A methionine on an exposed helix sits at the centre of the site considered here, with other greasy side chains beside it, a glycine-rich stretch to one side and a loop carrying aspartates to the other. It belongs to the target, a PTS EIIB type-2 domain-containing protein from Paenibacillus.

The target sequence is: MRKIIVVCNSGLGTSIMIRMNVEALLKEFGLKAWVEHTDVTSMEAHDADLIIGSSYILDSLDSISGIEMIGLEDLIDRQYLKKMLTESTTFQLWVG

The starting design, a helical minibinder of 63 residues, is: MEEFLRRHAADAENGSTEAKLRAYFELFQDYLERVEGDEEARRRAKRDMIMIIRVIERVAARQ

Predicted complex (target, then binder):
């Protein structure tokens, strides 16, 4: 099963928004993936296929070998997230 | 849009479930889509939503 990790240290409302938007976009593209959130201190995502989070948080992390990270400048706009996902190499391979 | 978001923020402050919050956030996404191309309206709506999220998080922290 594909696994997406959302890295978010923000409050509960922002975390819900990002996860909701990711899930909606997966449905729009006919994809299945397990979506989990974590904070930055737990980030040992060796089994994740894709990592999504604010660019502020992700810029402070070392890259994880073989796992694409998508840094977001806008955490709440679904159409912005869609653009970022459709430009992702990992996501493009899933869509086929 | 501002009055709609203000009303629903009050409902969220009364301990609404995650499902109700997701429904509220879907209305926000629908509004952003309807004002596509109007960058001022989009910017204002996003600012208001961020403020509403901060209020929700502050109330939740006090409970």
């Amino acid at each position: 099963m594909r696994k997406i990790i959302v890295v978010c240290n923000s409050g509960l409302g922002t975390s819900i928004m990002i996860r909701m938007n990711v899930e909606a976009l997966l449905k729009e593209f006919g994809l299945k993936a397990w979506v989990e959130h974590t904070d930055v201190t737990s980030m040992e995502a060796h089994d994740a296929d894709l990592i999504i989070g604010s660019s502020y948080i992700l810029d402070s992390l070392d890259s994880i070998s073989g796992i694409e990270m998508i840094g977001l400048e806008d955490l709440i706009d679904r159409q912005y997230l869609k653009k970022m996902l459709t430009e992702s190499t990992t996501f493009q391979l899933w869509v086929g | 849009m501002e009055e709609f978001l203000r009303r629903h923020a009050a409902d969220a402050e009364n301990g609404s479930t995650e499902a109700k919050l997701r429904a509220y956030f879907e209305l926000f996404q629908d509004y952003l889509e309807r004002v596509e191309g109007d960058e001022e309206a989009r910017r204002r709506a996003k600012r208001d939503m961020i403020m509403i999220i901060r209020v929700i998080e502050r109330v939740a922290a006090r409970q």

All structures and binding effects described here are predictions from a model, and none is an experimental finding.

The methionine is target M17, which forms a hydrophobic patch with I16, M20 and I76. The binder covers this patch with F25 and F28 from helix 2 and M49 and I50 from helix 3, while charged residues pair up around the rim. Each round places one or more mutations in the template, the best design so far, and only an improvement replaces it.

Round 1 combines R42G and K46R in helix 3. If these mutations go ahead, the template is predicted to remain by far the better binder. In the template, binder R42 forms a salt bridge with target D77, and binder K46 bridges to D74 and D77 while resting against I76. The variant cannot be placed reliably on the target. Glycine removes a charge and tends to loosen helices, and arginine reshapes the remaining charge, so either could contribute.

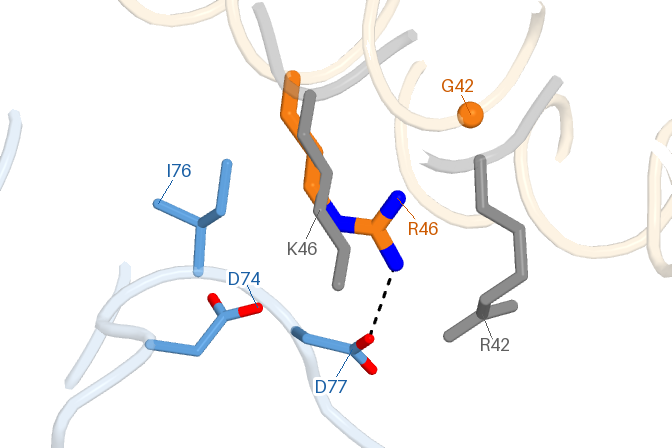
R42G and K46R near target D74, I76 and D77, with old side chains in gray, new ones in orange and target residues in blue. These views use one predicted model apiece and draw its polar contacts as dashes; a bond that most other predictions lack is treated as absent in the text.

When M49Y is introduced into helix 3 in round 2, predicted binding is weakened. Binder M49 lies against target M17 and I76, and no dependable pose emerges with tyrosine. A flexible methionine probably settles between these side chains more easily than a rigid ring with a polar tip.

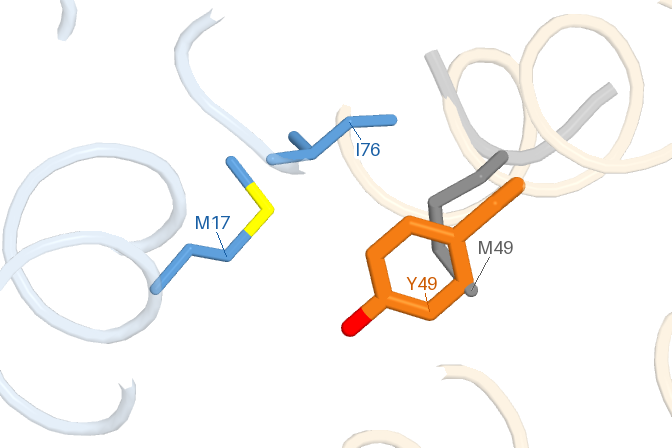
M49Y beside target M17 and I76.

After L32E in round 3, the binder is expected to lose affinity relative to the template. This helix 2 leucine touches target D77. Glutamate would bring a negative charge close to that aspartate, although repulsion remains a conjecture because the variant's placement is uncertain.

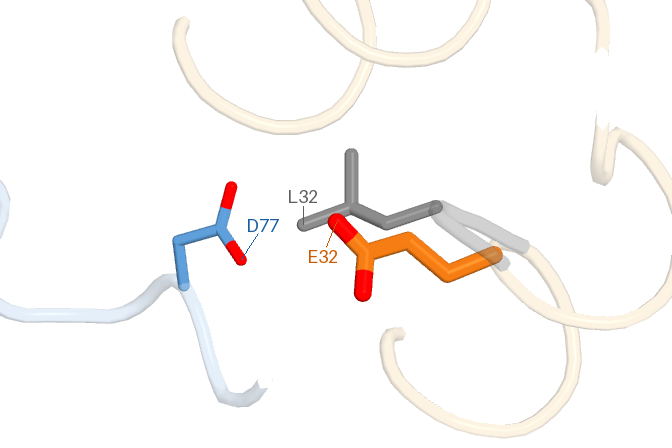
L32E beside target D77.

With F25I in helix 2, the mutation of round 4, modelled binding suffers. Isoleucine still reaches target I16, M17 and M20, as phenylalanine does, but its surroundings shift. Binder E18 loses its salt bridge to target R19, binder F28 leaves M17 and binder M49 leaves I76, while binder I53 gains contact with M17. The broad aromatic ring seems to support neighbouring interactions in a way that the smaller, branched side chain does not.

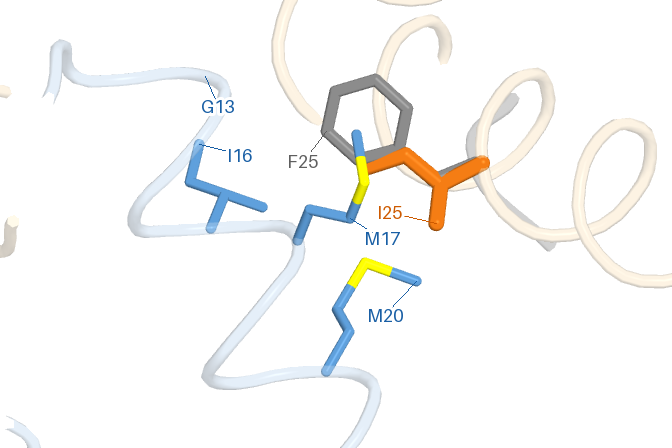
F25I with target G13, I16, M17 and M20.

If L32R is made, as in round 5, the template is predicted to be the better binder. The leucine's contact with target D77 gives way to an unresolved binding mode, even though arginine could in principle pair with an aspartate. Since both signs of charge fare poorly, repulsion alone cannot explain this position, and the loss of a compact nonpolar side chain is a likelier common cause.

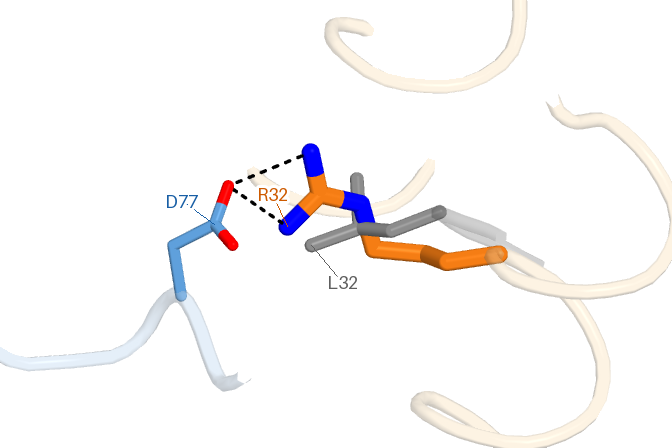
L32R beside target D77.

When round 6 introduces D48E into helix 3, computed binding is left essentially unchanged. Neither acid makes lasting contact with the target, so an extra methylene presumably has little to alter. The template keeps D48.

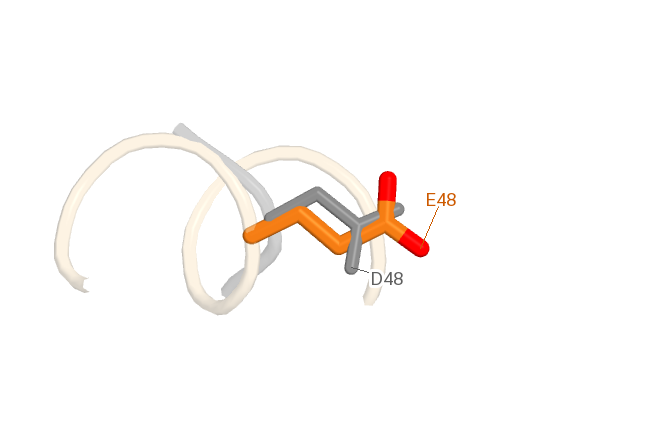
D48E, with no target residue close enough to be drawn.

After L32K in round 7, the binder shows a large predicted loss in affinity. Where leucine sits against target D77, lysine yields no trustworthy pose. This reinforces the inference that the position prefers nonpolar packing to charge, though the contacts do not reveal why lysine costs more than arginine.

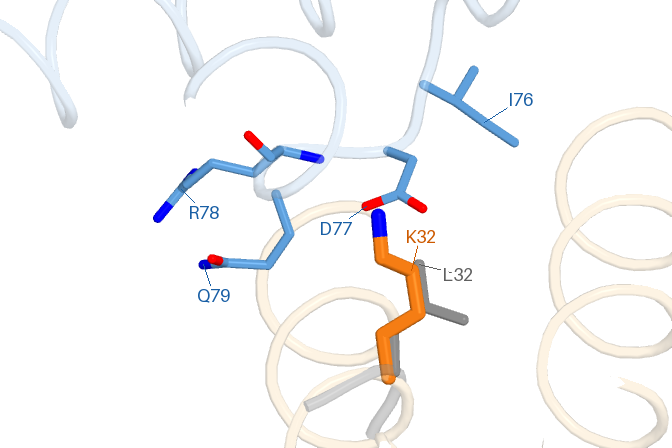
L32K laid onto the earlier design's pose, with target I76, D77, R78 and Q79.

In round 8, with F28Y and Q29N together in helix 2, predicted binding suffers. Binder F28 ordinarily covers target M17 and I76, while binder Q29 lies along R78 and hydrogen bonds to the backbone of I76 and R78. The variant has no well-defined placement. A hydroxyl may be unwelcome in the hydrophobic patch, or asparagine too short to reach the backbone, but the pair does not separate these possibilities.

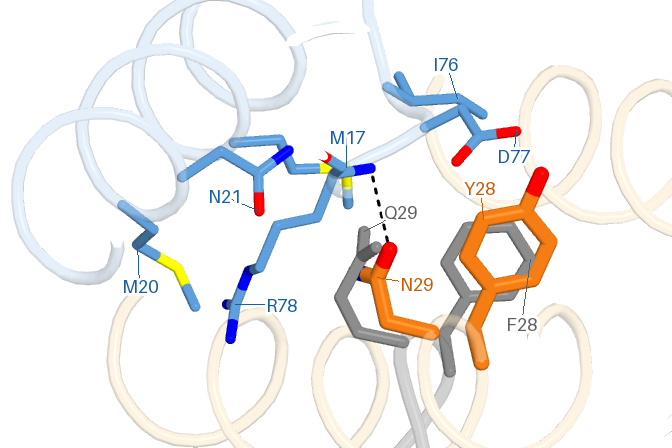
F28Y and Q29N with target M17, M20, N21, I76, D77 and R78.

If E18Y in helix 2 and K46R in helix 3 go ahead, as in round 9, the template is expected to bind better than the variant. Binder E18 touches target I16 and pairs with R19, while binder K46 engages the aspartate loop across the site. Tyrosine cannot keep the salt bridge and arginine may fit the loop differently, but with no reliable pose the cause stays open.

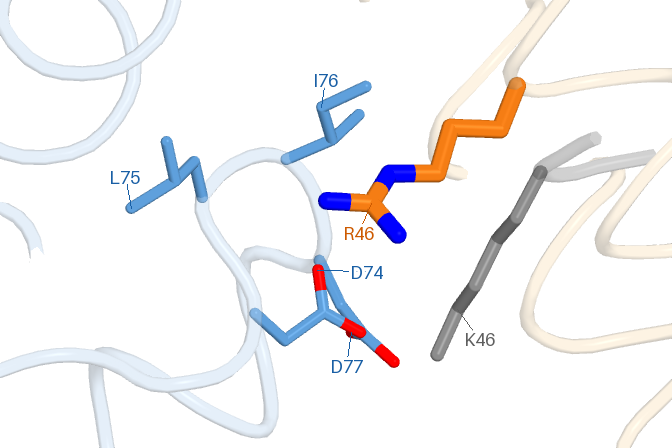
K46R with target D74, L75, I76 and D77.

When F28D enters helix 2 in round 10, modelled binding is greatly weakened. The ring that covers target M17 and I76 is gone, and the binder finds no convincing position. Aspartate is short and costly to strip of water, which plausibly makes it a very poor partner for this greasy surface.

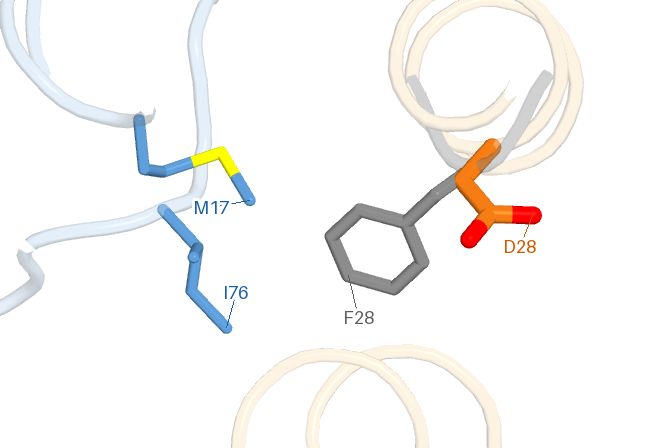
F28D beside target M17 and I76.

After L21I in round 11, the binder is predicted to match the template in affinity. The helix 2 leucine only grazes target I16, whereas isoleucine packs against it. Binder F25 meanwhile trades I16 for target N21 and I76, and target M17 gains binder I53 but loses binder F28. These exchanges appear to cancel, and L21 stays.

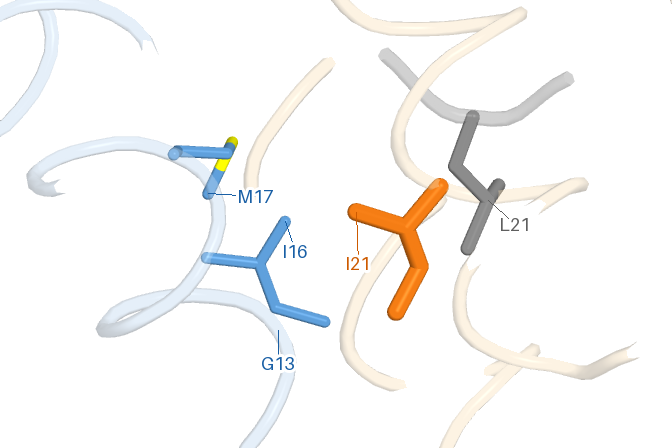
L21I with target G13, I16 and M17.

With R22F in helix 2 and K46R in helix 3, the pair in round 12, computed binding suffers badly. Binder R22 lies close to the like charge of target R19, but it also rests on M20 and forms a salt bridge with E23. Phenylalanine would remove attraction and repulsion alike, while K46R alters the partner of target D74 and D77, and the resulting pose is uncertain. Every pair containing K46R has lost ground, which casts suspicion on it without isolating its effect.

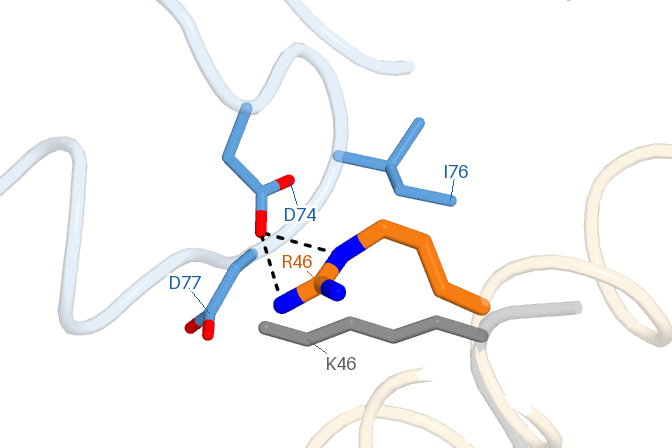
K46R with target D74, I76 and D77.

If I53L is made in helix 3, as in round 13, the template is predicted to be outperformed. Both isomers pack against target G13, so the contacts do not explain the gain. Leucine generally favors helices more than isoleucine does, and it may fit more closely over the backbone that glycine leaves exposed. I53L is carried into the template.

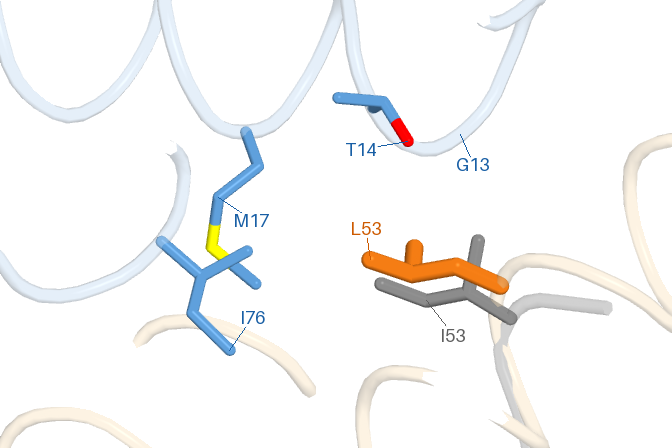
I53L with target G13, T14, M17 and I76.

When E2P and H8F are introduced into this template in round 14, predicted binding is greatly improved. Position 2 lies in the binder's N-terminal loop and position 8 in helix 1, and neither holds a steady contact with the target before or after. At the interface, binder L53 now reaches target M17. Proline near the start of a helix and a more hydrophobic residue within it might stabilize or adjust the bundle, but this is inference, and neither mutation can be credited alone. Both join the template.

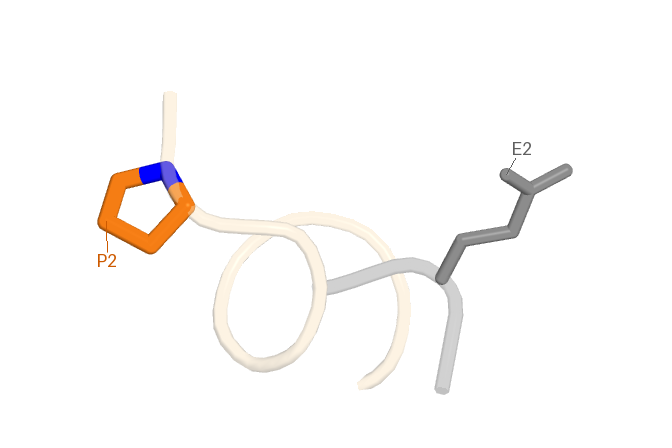
E2P, with the old binder laid onto the new pose and no target residue close enough to be drawn.

After R22F and F25R in helix 2, round 15 shows a large computed loss in affinity. Binder F22 keeps contact with target M20 but gives up the salt bridge to E23, along with the unfavorable closeness of charge to R19. Binder F25, which in this template spans target G13, I16, M17 and M20, becomes an arginine touching only the methionines. Binder E18 also parts from I16, and binder M49 from M17. Charge in the hydrophobic centre is a plausible cause, though R22F may share the responsibility.

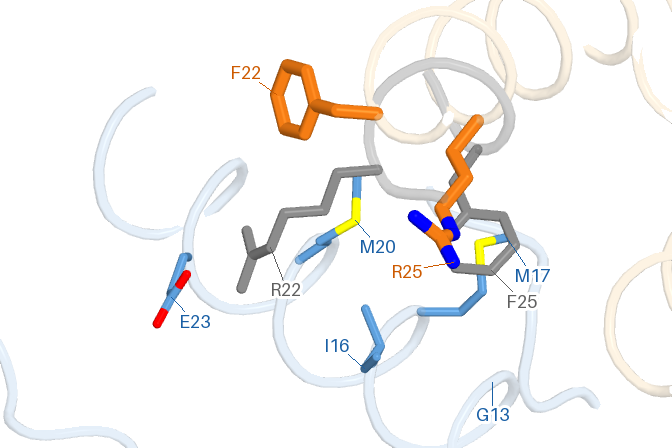
R22F and F25R with target G13, I16, M17, M20 and E23.

With L21K in helix 2 and L53V in helix 3, in round 16, predicted binding suffers severely. Lysine lacks even the leucine's glancing contact with target I16, while valine still touches G13 and M17. Elsewhere, binder E18, F25 and E26 lose their packing on target I16, G13 and M20, respectively. Helix 2 thus appears less well seated, whether because of a new charge beside the patch, a shorter side chain at position 53, or both. Neither mutation is kept.

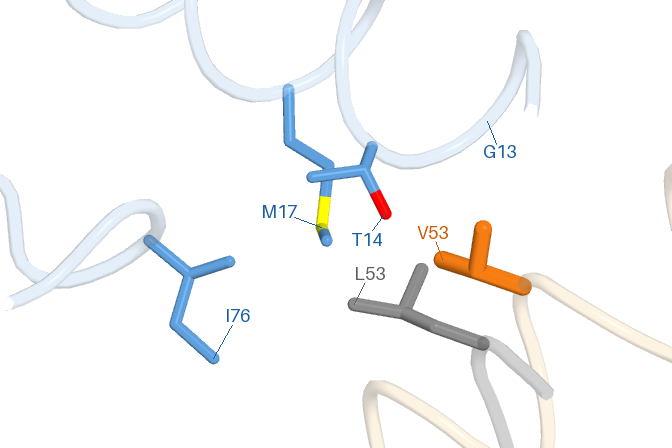
L53V with target G13, T14, M17 and I76.

The best design overall therefore carries E2P, H8F and I53L. It is predicted to bind far better than the starting design, and its interface is modelled with confidence.

Its sequence is: MPEFLRRFAADAENGSTEAKLRAYFELFQDYLERVEGDEEARRRAKRDMIMILRVIERVAARQ

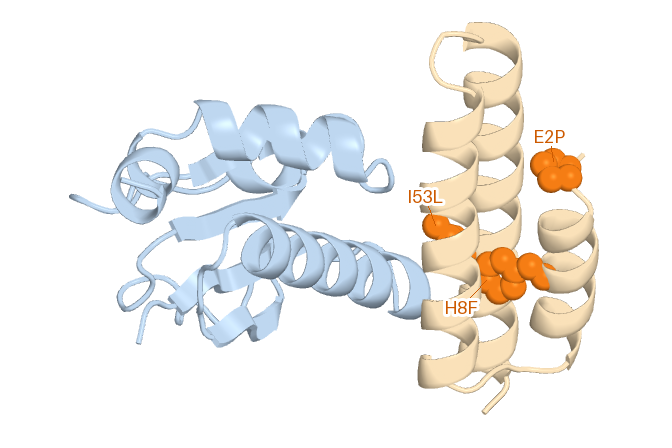
The whole final complex, with the target in pale blue, the binder in pale orange and the side chains that differ from the start as orange spheres.

For this target, the predictions favor a hydrophobic centre built around target M17. Binder F25 supplies an aromatic ring across G13, I16, M17 and M20, while the ring of binder F28 and the flexible M49 cover M17 and I76. At binder position 53, leucine is preferred to isoleucine against target G13, and at position 32 leucine is preferred to every charged residue tried, despite the neighbouring target D77.

Around that centre, the favored design matches the target's polar groups. Binder R42 and K46 offer positive charge to the loop bearing D74 and D77, binder R22 pairs with E23, and binder E26 with R78. Long polar side chains provide hydrogen bonds, from binder Q29 to the backbone of I76 and R78, from binder E33 to Q79, and from binder E57 to the backbone of L12. These residues were changed only in pairs or not at all, so their individual worth is less certain.

The predictions disfavor charge at binder position 32, aspartate at 28, isoleucine at 25 and tyrosine at 49, as well as the combinations that remove rim salt bridges or bring positive charge to the hydrophobic patch. They tolerate the conservative L21I and D48E, and they strongly favor P2 together with F8, so positions away from the target also deserve attention.